# Designing a minibinder against an HD domain-containing protein

Target sequence: MSTIQILIQKRENLILELAGLNHDLNEYSKNPVETVDLIGLKYQHDFTIREITKIGQQINVFFNSQISNYKSKFFEIEKKITEAVSKKEFTVTDLPKYHFSMFETPTL

Starting binder: DDDDEDAIEAAARFGLTRKEYIIIVIAAQMAKLLDKLDRAFEDGDDEKLQILMRIFRAAADIADRLQ

The predicted pose of the binder on its target:
């Protein structure tokens, strides 16, 4: 079970909890009962929203970190090409417009 | 658009938002392109190398716009 799968599951569980809290708040607004701890209910509701948001930010950081790593690896390849060209180890030719035929859609 | 609806459905299966799902797809493509770039460089295939670099830059630009 990966770190990202744990975050996704935790967010799903909090979304279910939030739905329950929304239901409870809605029932209170229809029939205000003095025995309901409204302050506690509102606090838990706010806390749950903040936790869901925090997990979303963590998921974002994880994927952006992967993309940044791939960009760094691409930069290293560009450096190798530049060095090879400057040493006349590569001849850079005019590139025809073939990019659409090389583009493959991945499967997830 | 049908492609947008397909992405929303796929994202839901993974417990992700549409934006999160699209980022994963792009990241997977960038990883695959890096492998192809390494091979093209080692093979000295200048034409393929130039094409793959343009495709990678396009994918990276899309990812930047989604952030």
């Amino acid at each position: 079970m990966s770190t990202i799968q744990i975050l996704i599951q935790k967010r799903e569980n909090l979304i279910l909890e939030l739905a329950g809290l929304n239901h409870d708040l809605n029932e209170y607004s229809k029939n205000p009962v003095e025995t309901v701890d409204l302050i506690g209910l509102k606090y838990q509701h706010d806390f749950t929203i903040r936790e869901i948001t925090k997990i979303g930010q963590q998921i974002n950081v994880f994927f952006n970190s992967q993309i940044s790593n791939y960009k760094s690896k691409f930069f290293e390849i560009e450096k190798k090409i530049t060095e090879a060209v400057s040493k006349k180890e590569f001849t850079v030719t005019d590139l025809p417009k073939y990019h659409f035929s090389m583009f493959e859609t991945p499967t997830l | 658009d049908d492609d947008d609806e397909d992405a929303i459905e796929a994202a839901a299966r993974f417990g992700l938002t549409r934006k999160e799902y699209i980022i994963i797809v792009i990241a997977a493509q960038m990883a695959k392109l890096l492998d192809k770039l390494d091979r093209a460089f080692e093979d000295g295939d200048d034409e393929k190398l130039q094409i793959l670099m343009r495709i990678f830059r396009a994918a990276a630009d899309i990812a930047d716009r989604l952030q």

All structures and binding outcomes described here are computed predictions rather than measurements.

## Around the target's F63 and I67

Does the A63L design gain or lose affinity compared with the starting binder? It is predicted to lose a great deal. A63, on the binder's helix 3, rests against the target's I67, and with leucine there no reliable binding pose emerges. The spot probably has room for a methyl group but not for a branched side chain.

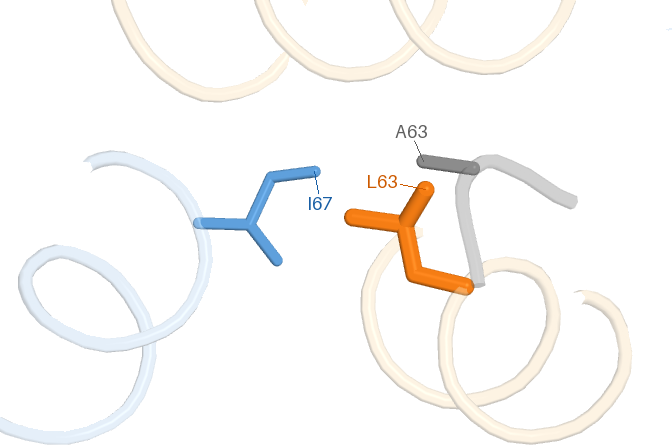
A63L beside the target's I67, with the old side chain gray, the new one orange and the target's residues blue. Here and below, any dashes link polar atoms that lie close in one sampled model; some don't hold up in repeat predictions, and the text doesn't count them.

Consider I51E with Q67Y. Does the pair raise, lower or preserve binding? It lowers predicted binding. The binder's I51, on helix 3, lies against the target's L95, and its terminal Q67 hydrogen-bonds to the target's N64. The variant has no dependable pose. Either a charge beside leucine or a bulky ring replacing an amide could be responsible.

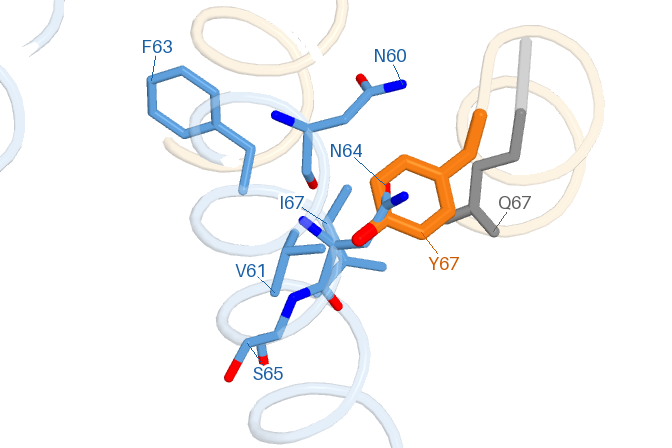
Q67Y laid onto the earlier pose, near the target's N60, F63, N64 and I67.

Suppose I23K is introduced. What happens to binding? It is expected to improve. On the binder's helix 2, I23 offers only a nonpolar contact with the target's F63. Lysine keeps that contact and adds hydrogen bonds to the target's N60 and N64, although the binder's Q67 loses its own bond to N64. A long carbon chain with a polar tip seems to suit an aromatic ring bordered by amides. This design becomes the current lead.

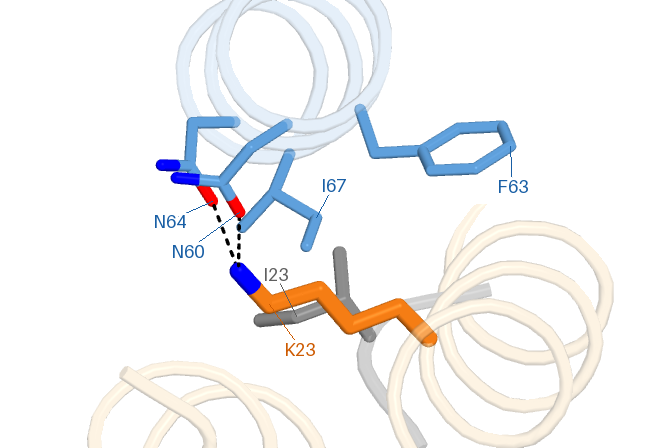
I23K with the target's N60, F63, N64 and I67.

## The periphery and the salt bridges

Might the E5P and F14M design bind more poorly? No, predicted binding is similar. Both swaps are on the binder's helix 1. Position 5 has no lasting target contact as either residue, and methionine at 14 only grazes the target's I8, as phenylalanine does. Neither swap is kept.

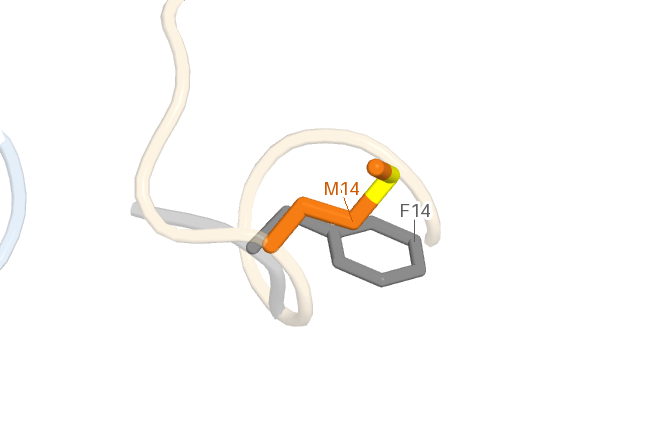
F14M, with no target residue near enough to be drawn.

Does a design with F14I, E20H, L37Q and R57A gain or lose affinity? It loses heavily in the prediction, and no credible pose remains. In the current lead, F14 is peripheral, but E20 on helix 2 forms a salt bridge with the target's R11, and R57 on helix 3 forms one with its E78. The binder's L37 and R57 also touch the target's F74. Removing both charges while making L37 polar could well be costly, though the effects cannot be separated.

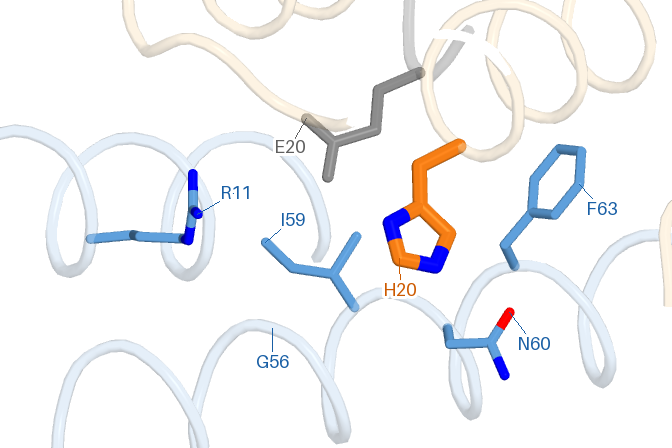
E20H with the target's R11, G56, I59, N60 and F63.

Consider I51M alone. Does it raise, lower or preserve binding? It preserves predicted binding. In the current lead, position 51 no longer touches the target consistently, and methionine does not change that. The binder's Q67 regains its hydrogen bond to the target's N64 without clear benefit, and the lead stands.

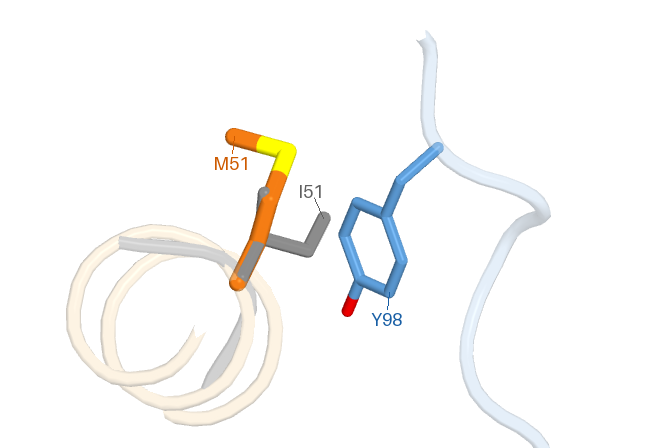
I51M near the target's Y98, with the old binder laid onto the new pose.

Suppose E20D and R57K are introduced. What happens to binding? It is expected to weaken sharply. Lysine at 57 still reaches the target's F74 and E78, but aspartate at 20 loses both the salt bridge to its R11 and the contact with its I59. The pose shifts, and the binder's G15 backbone also lets go of R11. The contacts point toward position 20, where aspartate keeps the charge but may lack the reach.

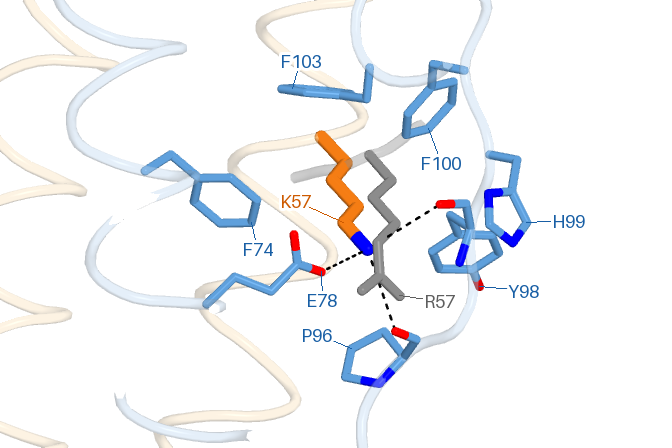
R57K with the target's F74, E78 and nearby loop residues, including Y98 and F103.

## The target's aromatic face

Might a design with L16Y, K23N, L34M and L37F bind more poorly? Yes, far poorer binding is expected, and the model finds no convincing pose. In the current lead, the loop residue L16 touches the target's I8, while L34 and L37 on helix 2 cover its F74, with L34 also meeting Y70 and K73. Larger rings may crowd these sites, and asparagine at 23 may be too short to replace lysine's hydrogen bonds. No single swap can be blamed.

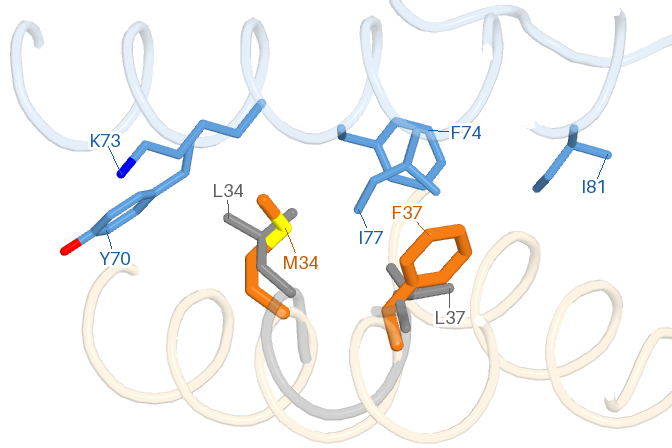
L34M and L37F laid onto the earlier pose, by the target's Y70, K73, F74, I77 and I81.

Does the M30V, F41A, F56L and D64N design gain or lose affinity? The predicted loss is large, with no trustworthy pose. The binder's M30 normally meets the target's I67 and Y70, F41 meets K80, I81 and A84, and F56 meets Y70, K71 and F74. Shrinking these side chains together probably hollows out the interface, while D64N removes the charge that pairs with the target's K71.

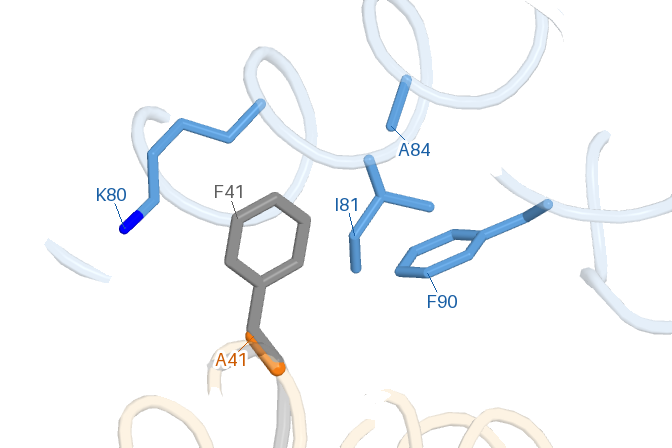
F41A laid onto the earlier pose, near the target's K80, I81, A84 and F90.

Consider I24H with Q50A. Does the pair raise, lower or preserve binding? It raises predicted binding. Histidine at 24, on helix 2, keeps isoleucine's contact with the target's F63, and the binder's L16 now touches that ring too. Alanine at 50, on helix 3, gives up only glancing contacts with the target's T93 and L95. A closer fit around F63 may explain the gain, though neither swap is tested alone. Both pass into the new lead.

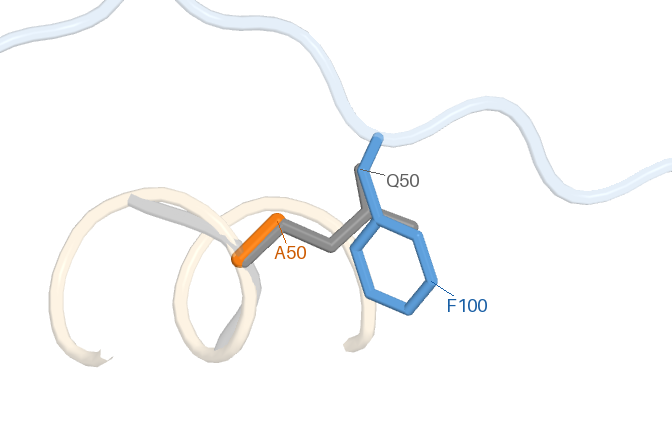
Q50A near the target's F100, with the old binder laid onto the new pose.

Suppose L34I and A50L are introduced. What happens to binding? Little change is predicted. The pose shifts, and isoleucine at 34 trades the target's Y70 for I77 while keeping K73 and F74. Leucine at 50 picks up the target's V92. Nonpolar contacts are rearranged without evident gain, so neither swap is retained.

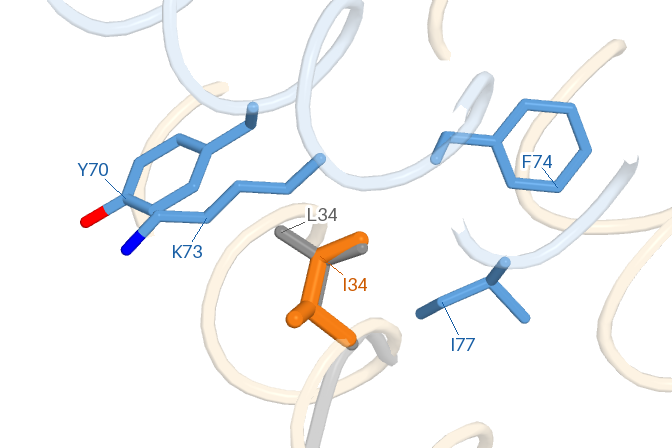
L34I with the target's Y70, K73, F74 and I77, the old binder laid onto the new pose.

Might the F14N and L34P design bind more poorly? Yes, much poorer binding is expected. Proline at 34 touches the target's I77 but abandons Y70, K73 and F74. In the shifted pose, the binder's M53 loses the target's I81 and its R57 loses F74, while its N14, L16 and H24 find the target's L108. Proline lacks the backbone hydrogen a helix needs, so a distorted helix 2 is a plausible cause, though F14N may contribute.

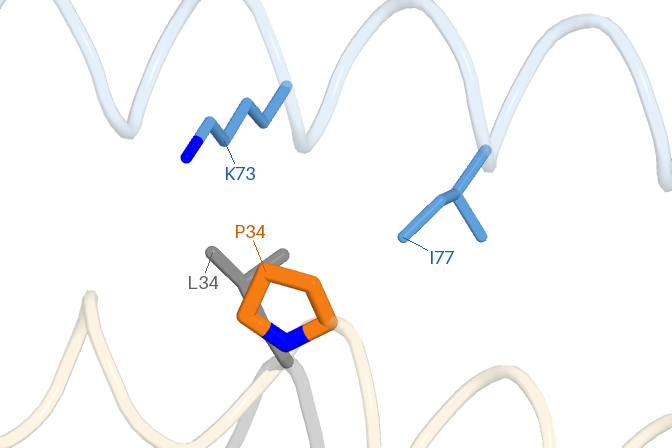
L34P near the target's K73 and I77, with the old binder laid onto the new pose.

## Helix 3 and its neighbors

Does a design with D46N, I51M, L52H and A60S gain or lose affinity? It is predicted to gain. All four swaps lie on helix 3. Positions 46, 51 and 52 have no stable target contact before or after, and serine at 60 only brushes the target's K71, as alanine does. The pose shifts, but these contacts do not explain the improvement. All four swaps carry forward into the current lead.

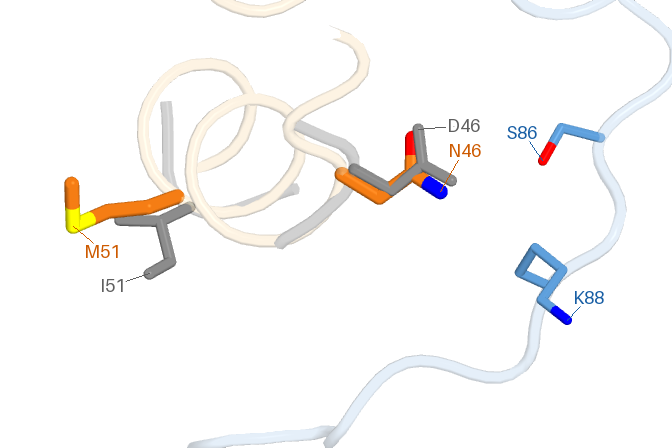
D46N and I51M near the target's S86 and K88, with the old binder laid onto the new pose.

Consider I62Y. Does it raise, lower or preserve binding? Predicted binding is preserved. The binder's I62 sits against Y98 and H99 in a target loop, and tyrosine keeps Y98 while exchanging H99 for F100. The binder's Q29 also gains hydrogen bonds to the target's Y98 and F100 backbone. The loop seems to accommodate a ring without rewarding it, and the swap is left behind.

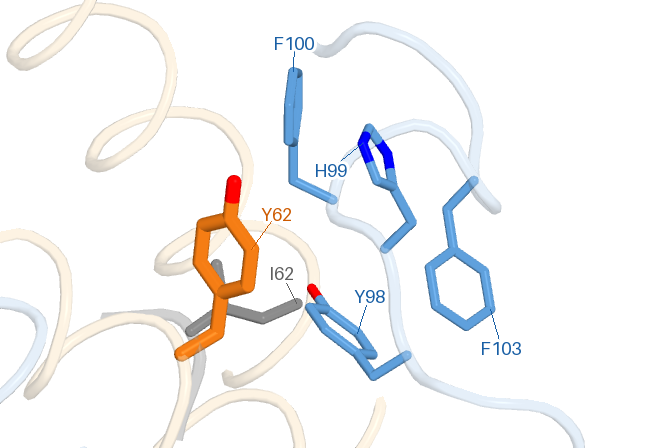
I62Y with the target's Y98, H99, F100 and F103.

Suppose A31K and F41L are introduced. What happens to binding? Probably little, according to the prediction. Lysine at 31 keeps alanine's contact with the target's Y70. Leucine at 41 only skims the target's I77 and I81, whereas phenylalanine lies against K80, I81 and A84. This end of helix 2 appears fairly forgiving, unless the swaps offset each other. The current lead stays.

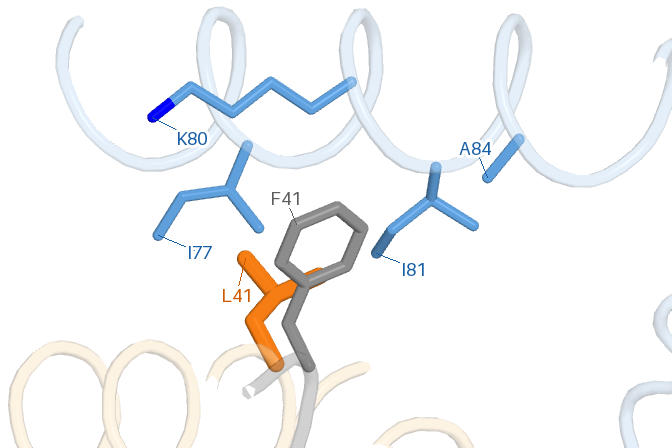
F41L with the target's I77, K80, I81 and A84.

Might the F56L and A59L design bind more poorly? Yes, poorer binding is expected. Leucine at 56 keeps the target's F74 but loses Y70 and K71, and leucine at 59 loses alanine's contact with the target's F103. The binder's M30 also moves from the target's I67 to K71. Leucine may be too small to replace the broad ring at 56, too large for the space at 59, or both.

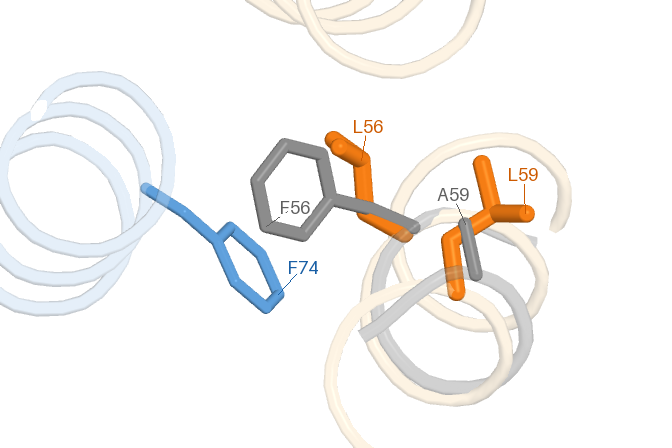
F56L and A59L with the target's F74, the old binder laid onto the new pose.

## Around the charged contacts

Does a design with L16E, E20K, L34W and D64S gain or lose affinity? A large loss is predicted, with no well-defined pose. L16E puts a charge where leucine meets the target's I8 and F63, and E20K sets a positive side chain opposite its R11. L34W brings a bulky ring to the target's Y70 and F74, while D64S removes the charged partner of its K71. Any of these could contribute.

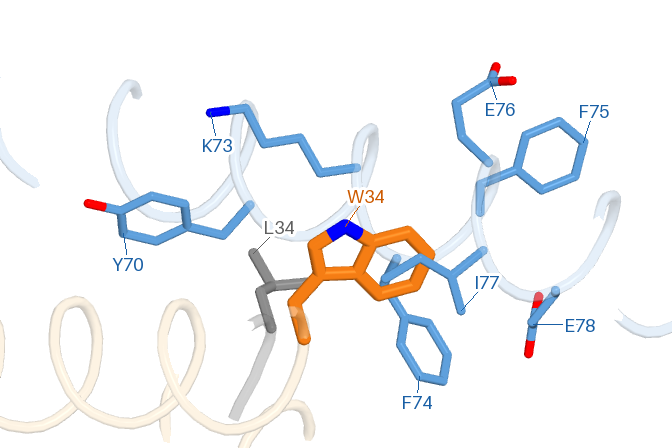
L34W laid onto the earlier pose, near the target's Y70, K73, F74 and I77.

Consider E20D with R54K. Does the pair raise, lower or preserve binding? It lowers predicted binding. Aspartate at 20 hydrogen-bonds to the target's N60 and still touches F63, but loses R11 and I59. The binder's G15 again loses its backbone bond to R11. Lysine at 54, on helix 3, stays against the target's L95 and trades a hydrogen bond to the T91 backbone for a salt bridge with D94. Both designs containing E20D lose R11 and fare worse, which suggests that glutamate's length matters.

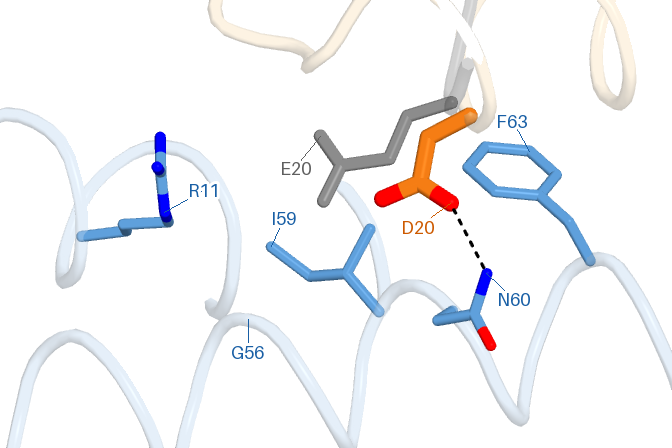
E20D with the target's R11, G56, I59, N60 and F63.

## The interface as a whole

The best design overall carries I23K, I24H, D46N, Q50A, I51M, L52H and A60S. It has a confidently modelled interface and is predicted to bind far better than the starting binder.

Its sequence: DDDDEDAIEAAARFGLTRKEYIKHVIAAQMAKLLDKLDRAFEDGDNEKLAMHMRIFRAASDIADRLQ

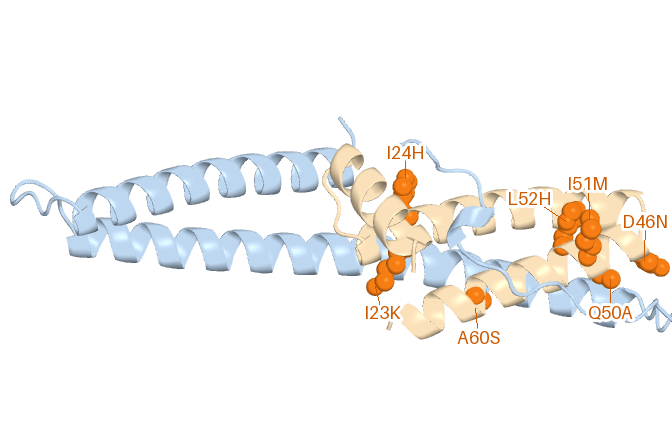
The final complex, with the target pale blue, the binder pale orange and side chains that differ from the start as orange spheres.

What does this target want from a binder? The predictions favor a nonpolar center with polar side chains long enough to reach partners around it. The binder's M30, L34, L37, M53 and F56 cover the target's helical face from I67 to I81, with an aromatic ring apparently preferred at 56. Position 63 favors a small residue against the target's I67.

Near the target's F63, the clearest preference is lysine at binder position 23, which also reaches N60 and N64. Histidine fits at 24, where in the final model it also contacts the target's P106 and L108 and hydrogen-bonds to the T107 backbone. The predictions further favor keeping the binder's E20 opposite R11, R57 opposite E78 and D64 opposite K71, although these are only ever changed alongside other residues.

Binder positions 31, 41, 50, 51 and 62 appear to have some latitude, and added contacts alone do not assure better predicted binding. The models argue against bulk at 63 and, less directly, against shortening or reversing the charge of E20, putting proline at 34, or shrinking several nonpolar interface residues at once.